# Mutations in an antibody Fv against an archaeal DUF211 domain-containing protein

Target, a DUF211 domain-containing protein from Archaea: MGETTTTVRIRRLVLDVLKPHQPRMDVLAYAVAELAGVNSVNLTRTETDSSTEGIVVTIVGDNLIYKDIENVLRDYGSSIHSVDEVVAGEQIIDSVALPDEEER

Starting Fv, numbered sequentially along each chain: VH: EVQLVQSGAEVKKPGASVKVSCKASGYNFDYRAIHWVRQAPGQGLEWIGGIVALEGWTYYRRKFQGRVTMTADTSTSTVYMELSSLRSEDTAVYYCARLSLGKRTGPNTFDYWGQGTLVTVSS VL: DVQVTQSPSSLSASVGDRVTITCRSSQSIDDDNGSNRLSWYLHKPGKAPQLLIYDVSSRLSGVPDRFSGSGSGTDFTLTISSLQPEDFATYYCLQKHDTLATFGQGTKVEIK

A model of the two together, with the target as the first chain:
């Protein structure tokens, strides 16, 4: 067995998030990106109604701590509706294409 | 460098209101949260609430809801805390503090503090 | 609401003593597999509070290694392994869970 320590970490999360209209999306993105272990974040609005927005939050990093991400989102008025993708490991991989879309 | 500079001491009568300011510099004020904490004489620290500066999300401890209002002015990088219907037990030093997001001090801490503002409520 | 109780409320100690301060929360921080959200602050009269320890046991850069934090669940400790003259102050623990922050009532560390 290898001599390496336990370095398996969460490297990517895709979250379905419910956000009030304020604070703005750039404010929320900044706050998530400031978290330790986060390298980058993307926020994409998927729907909106009179009081809230549905957004997809894609987070990539070296060591993503779900509870810290959840807490920052809540401090800024947002909540996680679902976790749509998780990547764990010693390194990040790209999203895997469906088998009938050709191997990559 | 991050700095939080608060307004000067205030003396108020019971039933009045007070508005304490906290001017921030050295960081992205619009994108960050400022919280307020007070210390009454002979007492410990008591958290009041917080505000995200730009077009603010606010959250108040239940004890203060209805009496506290926090606002922010992004053009001057200043947060205000107004406490109304003052009582003698509201006599305290009021501090503003910045909520950490985790790059330096871990999340969910208060990494930089203002110097404090004494508010005295006396009849 | 979460209640946070520190003990002792005060203590007297000499330079060089080992000092231990405890913080007990009415609600476990370890619930939901989350990281611990407990921090320790030092407060001297006429000065703003200062962060010492975050995430239970992590020292802020520049904090001397005589300060250490430990604990889990509902019970946490701050230890000063060899008390120095500048360490006479009041110490507070803080539990933050979601948006709510609750300080312990404080522990005053006095000389002698």
């Amino acid at each position: 067995m290898g001599e390496t320590t336990t370095t398996v970490r969460i490297r990517r999360l895709v979250l379905d998030v419910l956000k009030p209209h304020q604070p703005r999306m750039d404010v929320l993105a900044y706050a998530v990106a400031e978290l330790a272990g986060v390298n980058s974040v993307n926020l994409t609005r998927t729907e909106t109604d009179s009081s809230t927005e549905g957004i997809v939050v894609t987070i990539v990093g070296d060591n993503l701590i779900y509870k810290d991400i959840e807490n920052v989102l809540r401090d800024y008025g947002s909540s996680i509706h679902s976790v749509d993708e998780v990547v764990a490991g010693e390194q990040i991989i790209d999203s895997v294409a469906l088998p009938d879309e050709e191997e990559r | 460098e991050v700095q939080l500079v608060q307004s000067g001491a205030e003396v108020k009568k019971p039933g009045a209101s007070v508005k304490v300011s906290c001017k921030a510099s050295g960081y992205n004020f619009d994108y960050r949260a400022i919280h307020w904490v007070r210390q009454a004489p002979g007492q410990g620290l008591e958290w009041i609430g917080g505000i995200v500066a730009l077009e603010g999300w606010t959250y108040y401890r239940r004890k203060f809801q209805g009496r506290v209002t926090m606002t922010a002015d992004t053009s001057t990088s200043t947060v205000y805390m107004e406490l109304s219907s003052l009582r003698s037990e509201d006599t305290a030093v009021y501090y503003c503090a910045r909520l950490s997001l985790g790059k330096r001090t871990g999340p969910n801490t208060f990494d930089y503090w203002g110097q404090g503002t004494l508010v005295t409520v006396s009849s | 609401d979460v209640q946070v109780t520190q003990s002792p409320s005060s203590l007297s100690a000499s330079v060089g003593d080992r000092v231990t301060i405890t913080c007990r929360s009415s609600q476990s921080i370890d619930d939901d597999n989350g990281s611990n959200r407990l921090s320790w602050y030092l407060h001297k009269p006429g000065k703003a509070p200062q962060l010492l320890i975050y995430d239970v046991s992590s020292r802020l850069s520049g904090v001397p290694d005589r300060f250490s934090g430990s604990g889990s669940g509902t019970d946490f400790t701050l230890t000063i392994s060899s008390l120095q003259p500048e360490d006479f102050a009041t110490y507070y623990c803080l539990q933050k869970h979601d948006t709510l922050a609750t300080f312990g009532q404080g522990t005053k560390v006095e000389i002698k």

Binding was never measured, and every structure and outcome described here is a computed prediction.

## Step 1: heavy D30L

Heavy D30, in CDR-H1, had no consistent contact with the target. D30L rendered the binder more potent in the prediction, and the variant became the incumbent. The leucine made no lasting contact either, but heavy V52 gained packing on target V27, and heavy E55 reached target P23 and the R24 backbone. Some contacts with target D75, Y76 and G77 disappeared. The benefit was probably indirect.

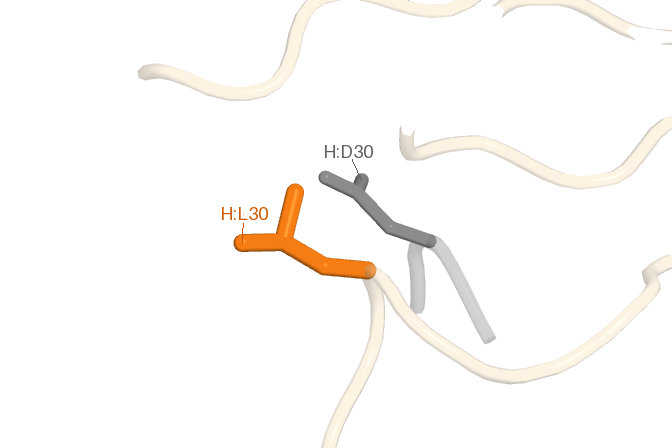
Heavy D30L, with the old side chain gray and the new one orange; target residues, blue in other close-ups, are too distant to appear. Only one of the repeated predictions is pictured each time, with dashes for its possible hydrogen bonds; a bond that most other predictions lack is treated as absent in the text.

## Step 2: light R37T

Light R37, in CDR-L1, lay against target N71 and R74. On this prediction, R37T would leave binding about the same, so the incumbent stayed. Threonine only grazed target N71, while light S35 settled against target E70 and R74, which may have compensated.

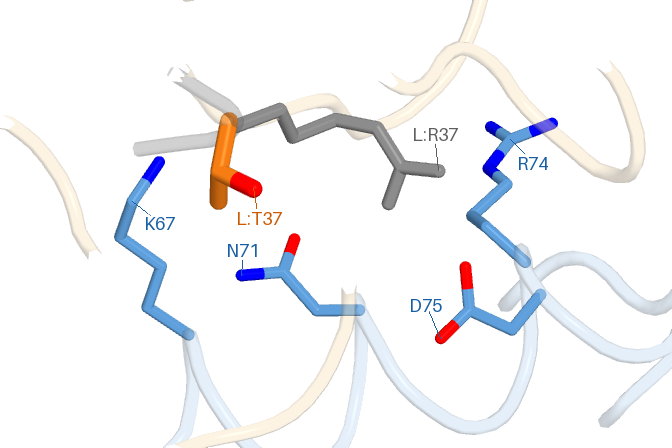
Light R37T beside target K67, N71, R74 and D75.

## Step 3: heavy Y31D

Heavy Y31, in CDR-H1, hydrogen-bonded to target D26 and covered D26, V27 and Y30 on a target helix. The Y31D variant was predicted to lose a great deal of affinity and was dropped. No reliable bound arrangement emerged. Removing the ring and placing a negative charge near target D26 could both have contributed.

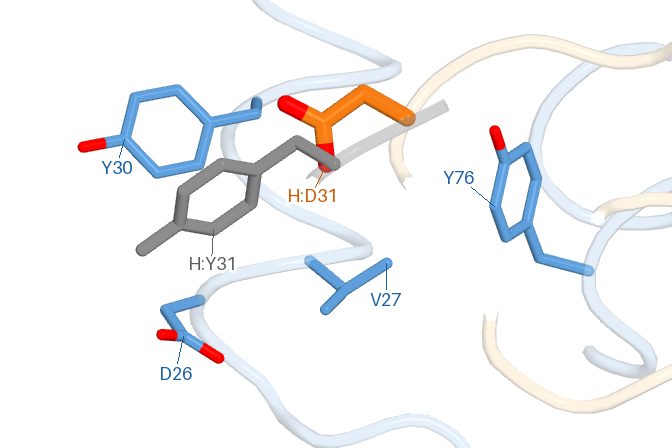
Heavy Y31D with target D26, V27, Y30 and Y76.

## Step 4: light D98R

Light D98, in CDR-L3, only brushed target R74 and D75. From what the model said, D98R likely diminished binding severely, and aspartate was retained. The variant could not be placed with confidence. Repulsion between the new arginine and target R74 is a plausible cause.

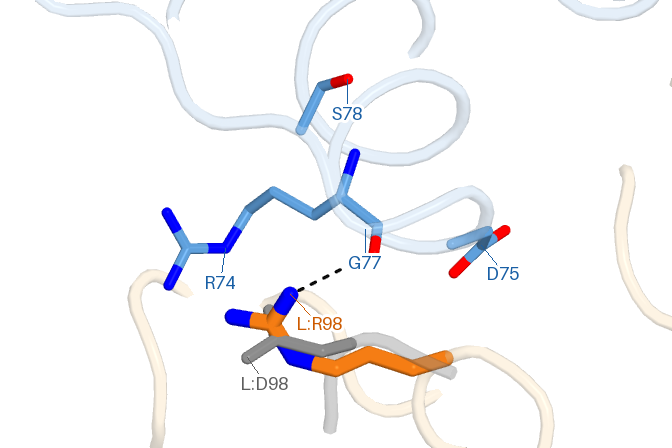
Light D98R near target R74, D75, G77 and S78.

## Step 5: heavy A33Y and V52I

Heavy A33, in CDR-H1, scarcely reached target Y76, and heavy V52, in CDR-H2, rested on target V27. The pair appeared to impair predicted binding, and neither was kept. Both larger residues met target Y76, and the isoleucine also touched target P23 and V27. However, heavy L99 and light T99 lost target Y76, and heavy N108 lost its backbone hydrogen bond to target D75. The added bulk may have displaced these neighbours, though neither mutation was tested alone.

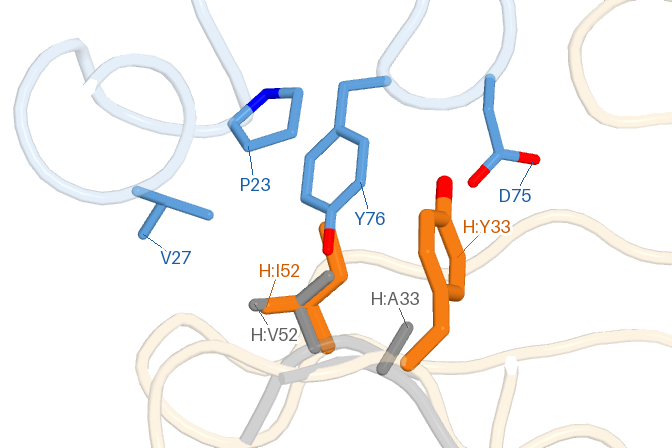
Heavy A33Y and V52I with target P23, V27, D75 and Y76.

## Step 6: heavy E55D

Heavy E55, in CDR-H2, sat against the target loop at P23 and R24, hydrogen-bonding to the backbone of the latter. E55D rendered the modelled binder more potent and joined heavy D30L in the incumbent. Aspartate preserved those contacts and added a backbone hydrogen bond to target Q22. The shorter acid probably let the two loops fit more closely.

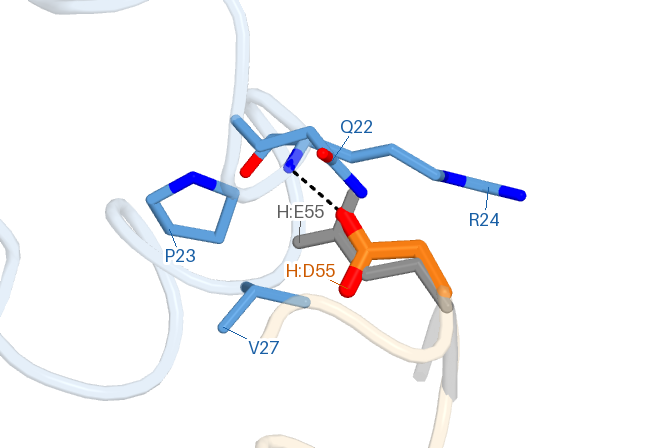
Heavy E55D beside target Q22, P23, R24 and V27.

## Step 7: heavy Y31L and light N33I

Heavy Y31 still lay on target D26, V27 and Y30, with its hydrogen bond to D26, while light N33, in CDR-L1, skimmed target Y66 and E70. On this prediction, the two mutations would make binding much weaker, and both were discarded. The complex had no dependable geometry. Losing the tyrosine is a likely cause, but the light mutation may have shared in it.

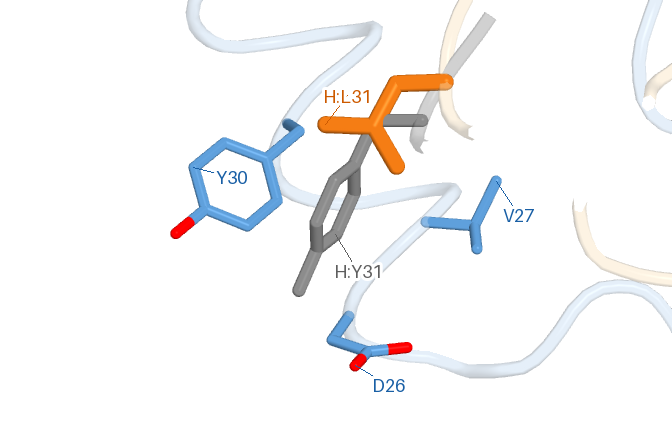
Heavy Y31L with target D26, V27 and Y30.

## Step 8: heavy L54F and D55Q

In CDR-H2, heavy L54 touched target V27, and heavy D55 held the target loop from Q22 to R24. The double variant was expected to lose affinity heavily, leaving the incumbent unchanged. Its placement on the target was uncertain. Phenylalanine may have crowded the helix, or the longer, neutral glutamine may have released the loop; the effects could not be separated.

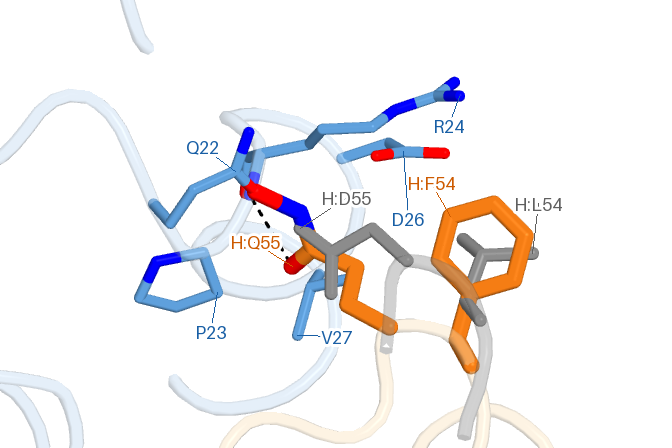
Heavy L54F and D55Q among target Q22, P23, R24, D26 and V27.

## Step 9: heavy D55A

Heavy D55 contacted target P23 and R24 and made hydrogen bonds at target Q22 and R24. According to the model, D55A likely diminished binding sharply, so aspartate stayed. No trustworthy pose resulted. Alanine cannot accept a side-chain hydrogen bond, which suggests that the carboxylate anchored this loop.

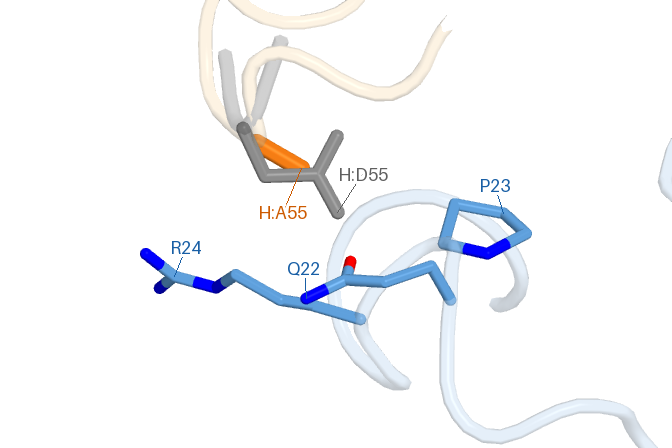
Heavy D55A facing target Q22, P23 and R24.

## Step 10: heavy W57L

Heavy W57, in CDR-H2, spanned target Q22, P23 and Y76. W57L appeared to impair modelled binding greatly and was set aside. Leucine retained target Q22 and P23 but fell short of Y76. The broad indole was probably needed to bridge the target loop and the neighbouring helix end.

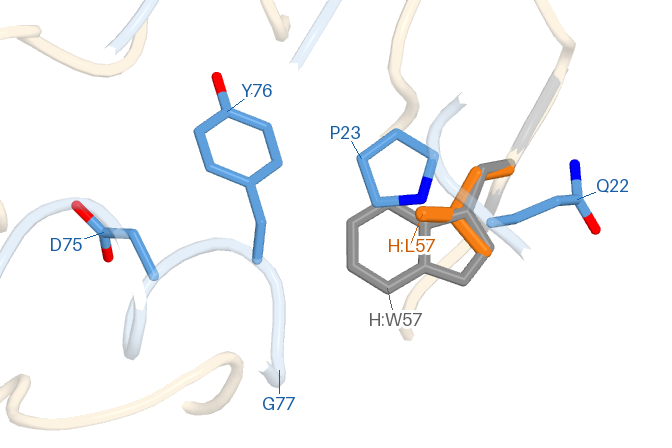
Heavy W57L with target Q22, P23, D75, Y76 and G77.

## Step 11: heavy L99Y

Heavy L99, in CDR-H3, nestled against target D75 and Y76. L99Y rendered the binder less potent in the prediction and was not adopted. Tyrosine touched and hydrogen-bonded to target D75 but left Y76. Heavy N108 lost its hydrogen bonds to target D75, and heavy P107 lost target V72, although heavy R32 gained a salt bridge with target E34. The ring may have been too large to fit without disturbing CDR-H3.

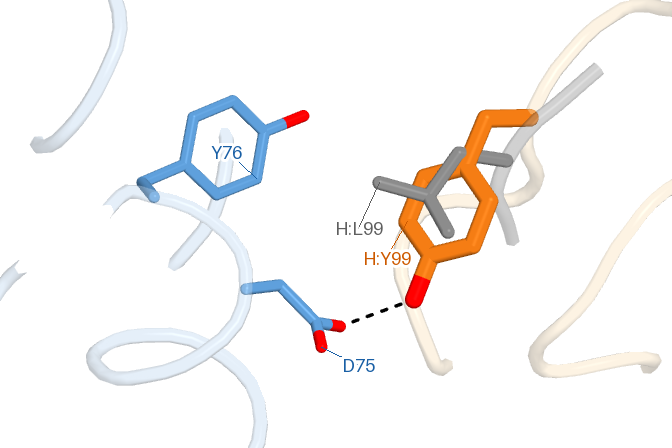
Heavy L99Y beside target D75 and Y76.

## Step 12: heavy L101V

Heavy L101, in CDR-H3, contacted target Y30, A31, E34 and Y76. On this prediction, L101V would make little difference to binding, and the incumbent stood. Valine kept target A31 and E34 and exchanged Y30 and Y76 for V72, while heavy R32 formed a salt bridge with target E34. The gains and losses seem to have balanced.

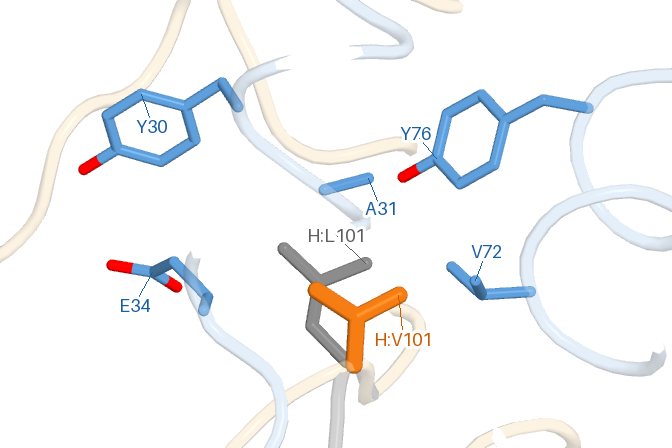
Heavy L101V among target Y30, A31, E34, V72 and Y76.

## Step 13: heavy Y31H

Heavy Y31 combined packing on target D26, V27 and Y30 with a hydrogen bond to D26. The Y31H variant was predicted to lose much of its affinity and was rejected. Histidine still met target V27 and Y30 but no longer D26, and heavy N108 lost its backbone hydrogen bond to target D75. A smaller, more polar ring apparently could not supply tyrosine's reach.

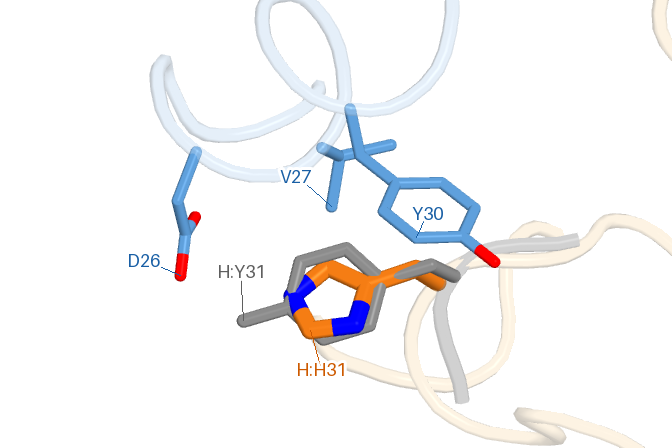
Heavy Y31H against target D26, V27 and Y30.

## Step 14: heavy Y31N

This mutation replaced the same tyrosine, lying over target D26, V27 and Y30, with a small amide. From what the model said, Y31N likely diminished binding by a wide margin, and tyrosine remained. Asparagine touched only target Y30, which heavy N28 no longer reached. As with the other replacements here, the side chain probably covered too little of the helix.

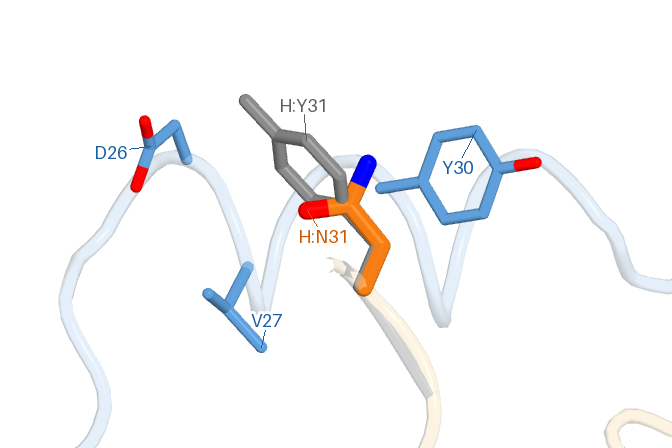
Heavy Y31N with target D26, V27 and Y30.

## Step 15: heavy P107I and N108G

In CDR-H3, heavy P107 rested on target D68, N71 and V72, while heavy N108 hydrogen-bonded to target N71 and D75. The pair appeared to improve predicted binding greatly, and both entered the incumbent. Isoleucine kept the proline's partners and added target L35, whereas glycine gave up the hydrogen bonds and only grazed target D75. Heavy W57 gained target G77, heavy L101 traded target Y30 for V72, and light D55 no longer sat close to the like-charged target D68.

Broader hydrophobic packing, a more pliable loop and less repulsion may have outweighed the lost bonds. Neither mutation can be credited alone.

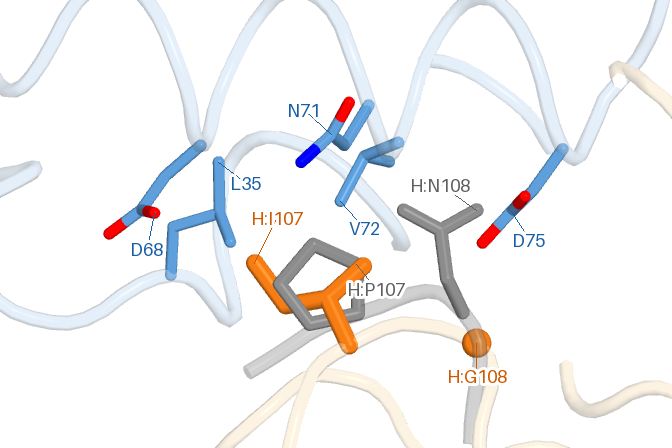
Heavy P107I and N108G with target L35, D68, N71, V72 and D75.

## Step 16: light K96F

Light K96, in CDR-L3, formed a salt bridge with target D75. K96F rendered the modelled binder far less potent, so lysine was kept. Phenylalanine lay against target D75, while heavy L99 lost that residue and heavy L101 shifted from target V72 to Y30. Light T99 lost its backbone hydrogen bond with target R74, although light H97 gained a hydrogen bond there. Replacing the acid's charged partner with a nonpolar ring was probably the main cost.

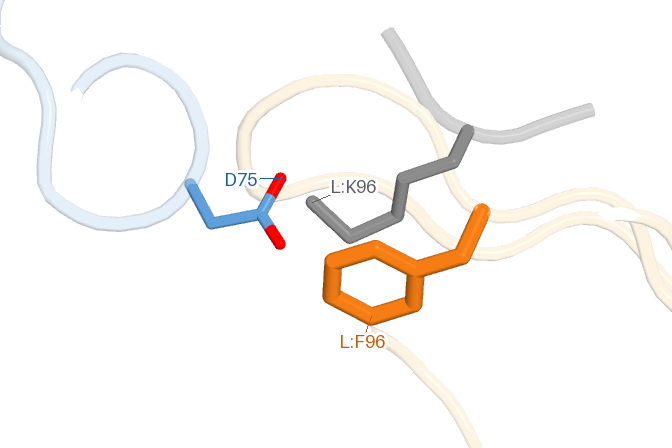
Light K96F beside target D75.

## Step 17: heavy L99T

Heavy L99 now touched only target D75. On this prediction, L99T would make binding weaker, and it was not carried forward. Threonine made no persistent contact, and heavy L101 lost target V72. Together with the tyrosine result, this suggests that a medium-sized aliphatic side chain best supported the loop.

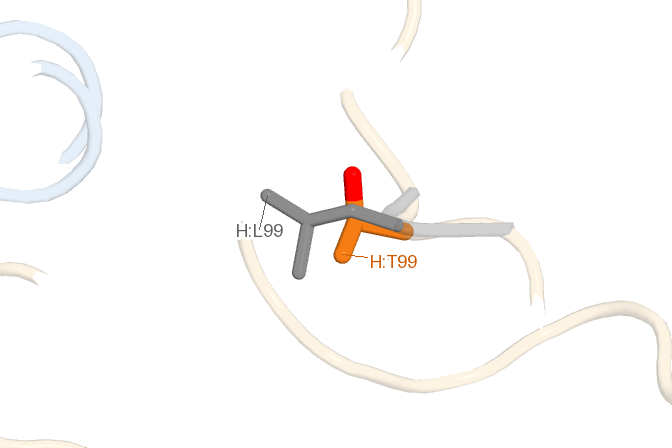
Heavy L99T, with the old binder laid onto the new pose and no target residue near enough to draw.

## Heavy D30L, E55D, P107I and N108G combined

The best design overall was the incumbent from step 15. It carried these four heavy mutations with an unchanged light chain, had a confidently modelled interface, and was predicted to bind far better than the start.

Final Fv: VH: EVQLVQSGAEVKKPGASVKVSCKASGYNFLYRAIHWVRQAPGQGLEWIGGIVALDGWTYYRRKFQGRVTMTADTSTSTVYMELSSLRSEDTAVYYCARLSLGKRTGIGTFDYWGQGTLVTVSS VL: DVQVTQSPSSLSASVGDRVTITCRSSQSIDDDNGSNRLSWYLHKPGKAPQLLIYDVSSRLSGVPDRFSGSGSGTDFTLTISSLQPEDFATYYCLQKHDTLATFGQGTKVEIK

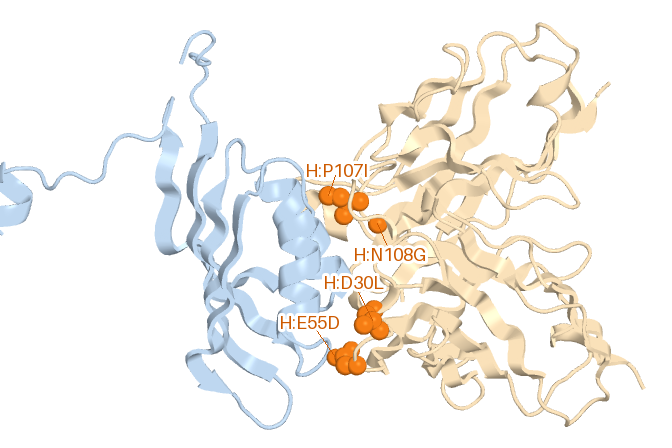
The whole final complex, with the target pale blue, the binder pale orange and side chains that differ from the start as orange spheres.

## What the predictions favored

Around target Q22 to Y30, the predictions favored tyrosine at heavy 31 to cover the helix, a short acid at heavy 55 to hold the loop backbone, and tryptophan at heavy 57 to bridge to target Y76. Heavy V52 and L54 supplied packing on target V27. Leucine was preferred to aspartate at heavy 30 despite making no steady contact.

In CDR-H3, they favored aliphatic side chains: leucine at heavy 99, leucine or valine at heavy 101, and isoleucine at heavy 107, reaching target L35, together with glycine at heavy 108. The light chain supplied complementary charges, with light K96 pairing with target D75 and light D98 with target R74. Light 37 tolerated threonine.

The predictions argued against shrinking heavy Y31 or W57, removing the acid at heavy 55, putting tyrosine or threonine at heavy 99, making light 96 nonpolar, or reversing the charge at light 98. They also disfavored enlarging heavy 33 and 52 together, where new contacts came at the expense of existing ones.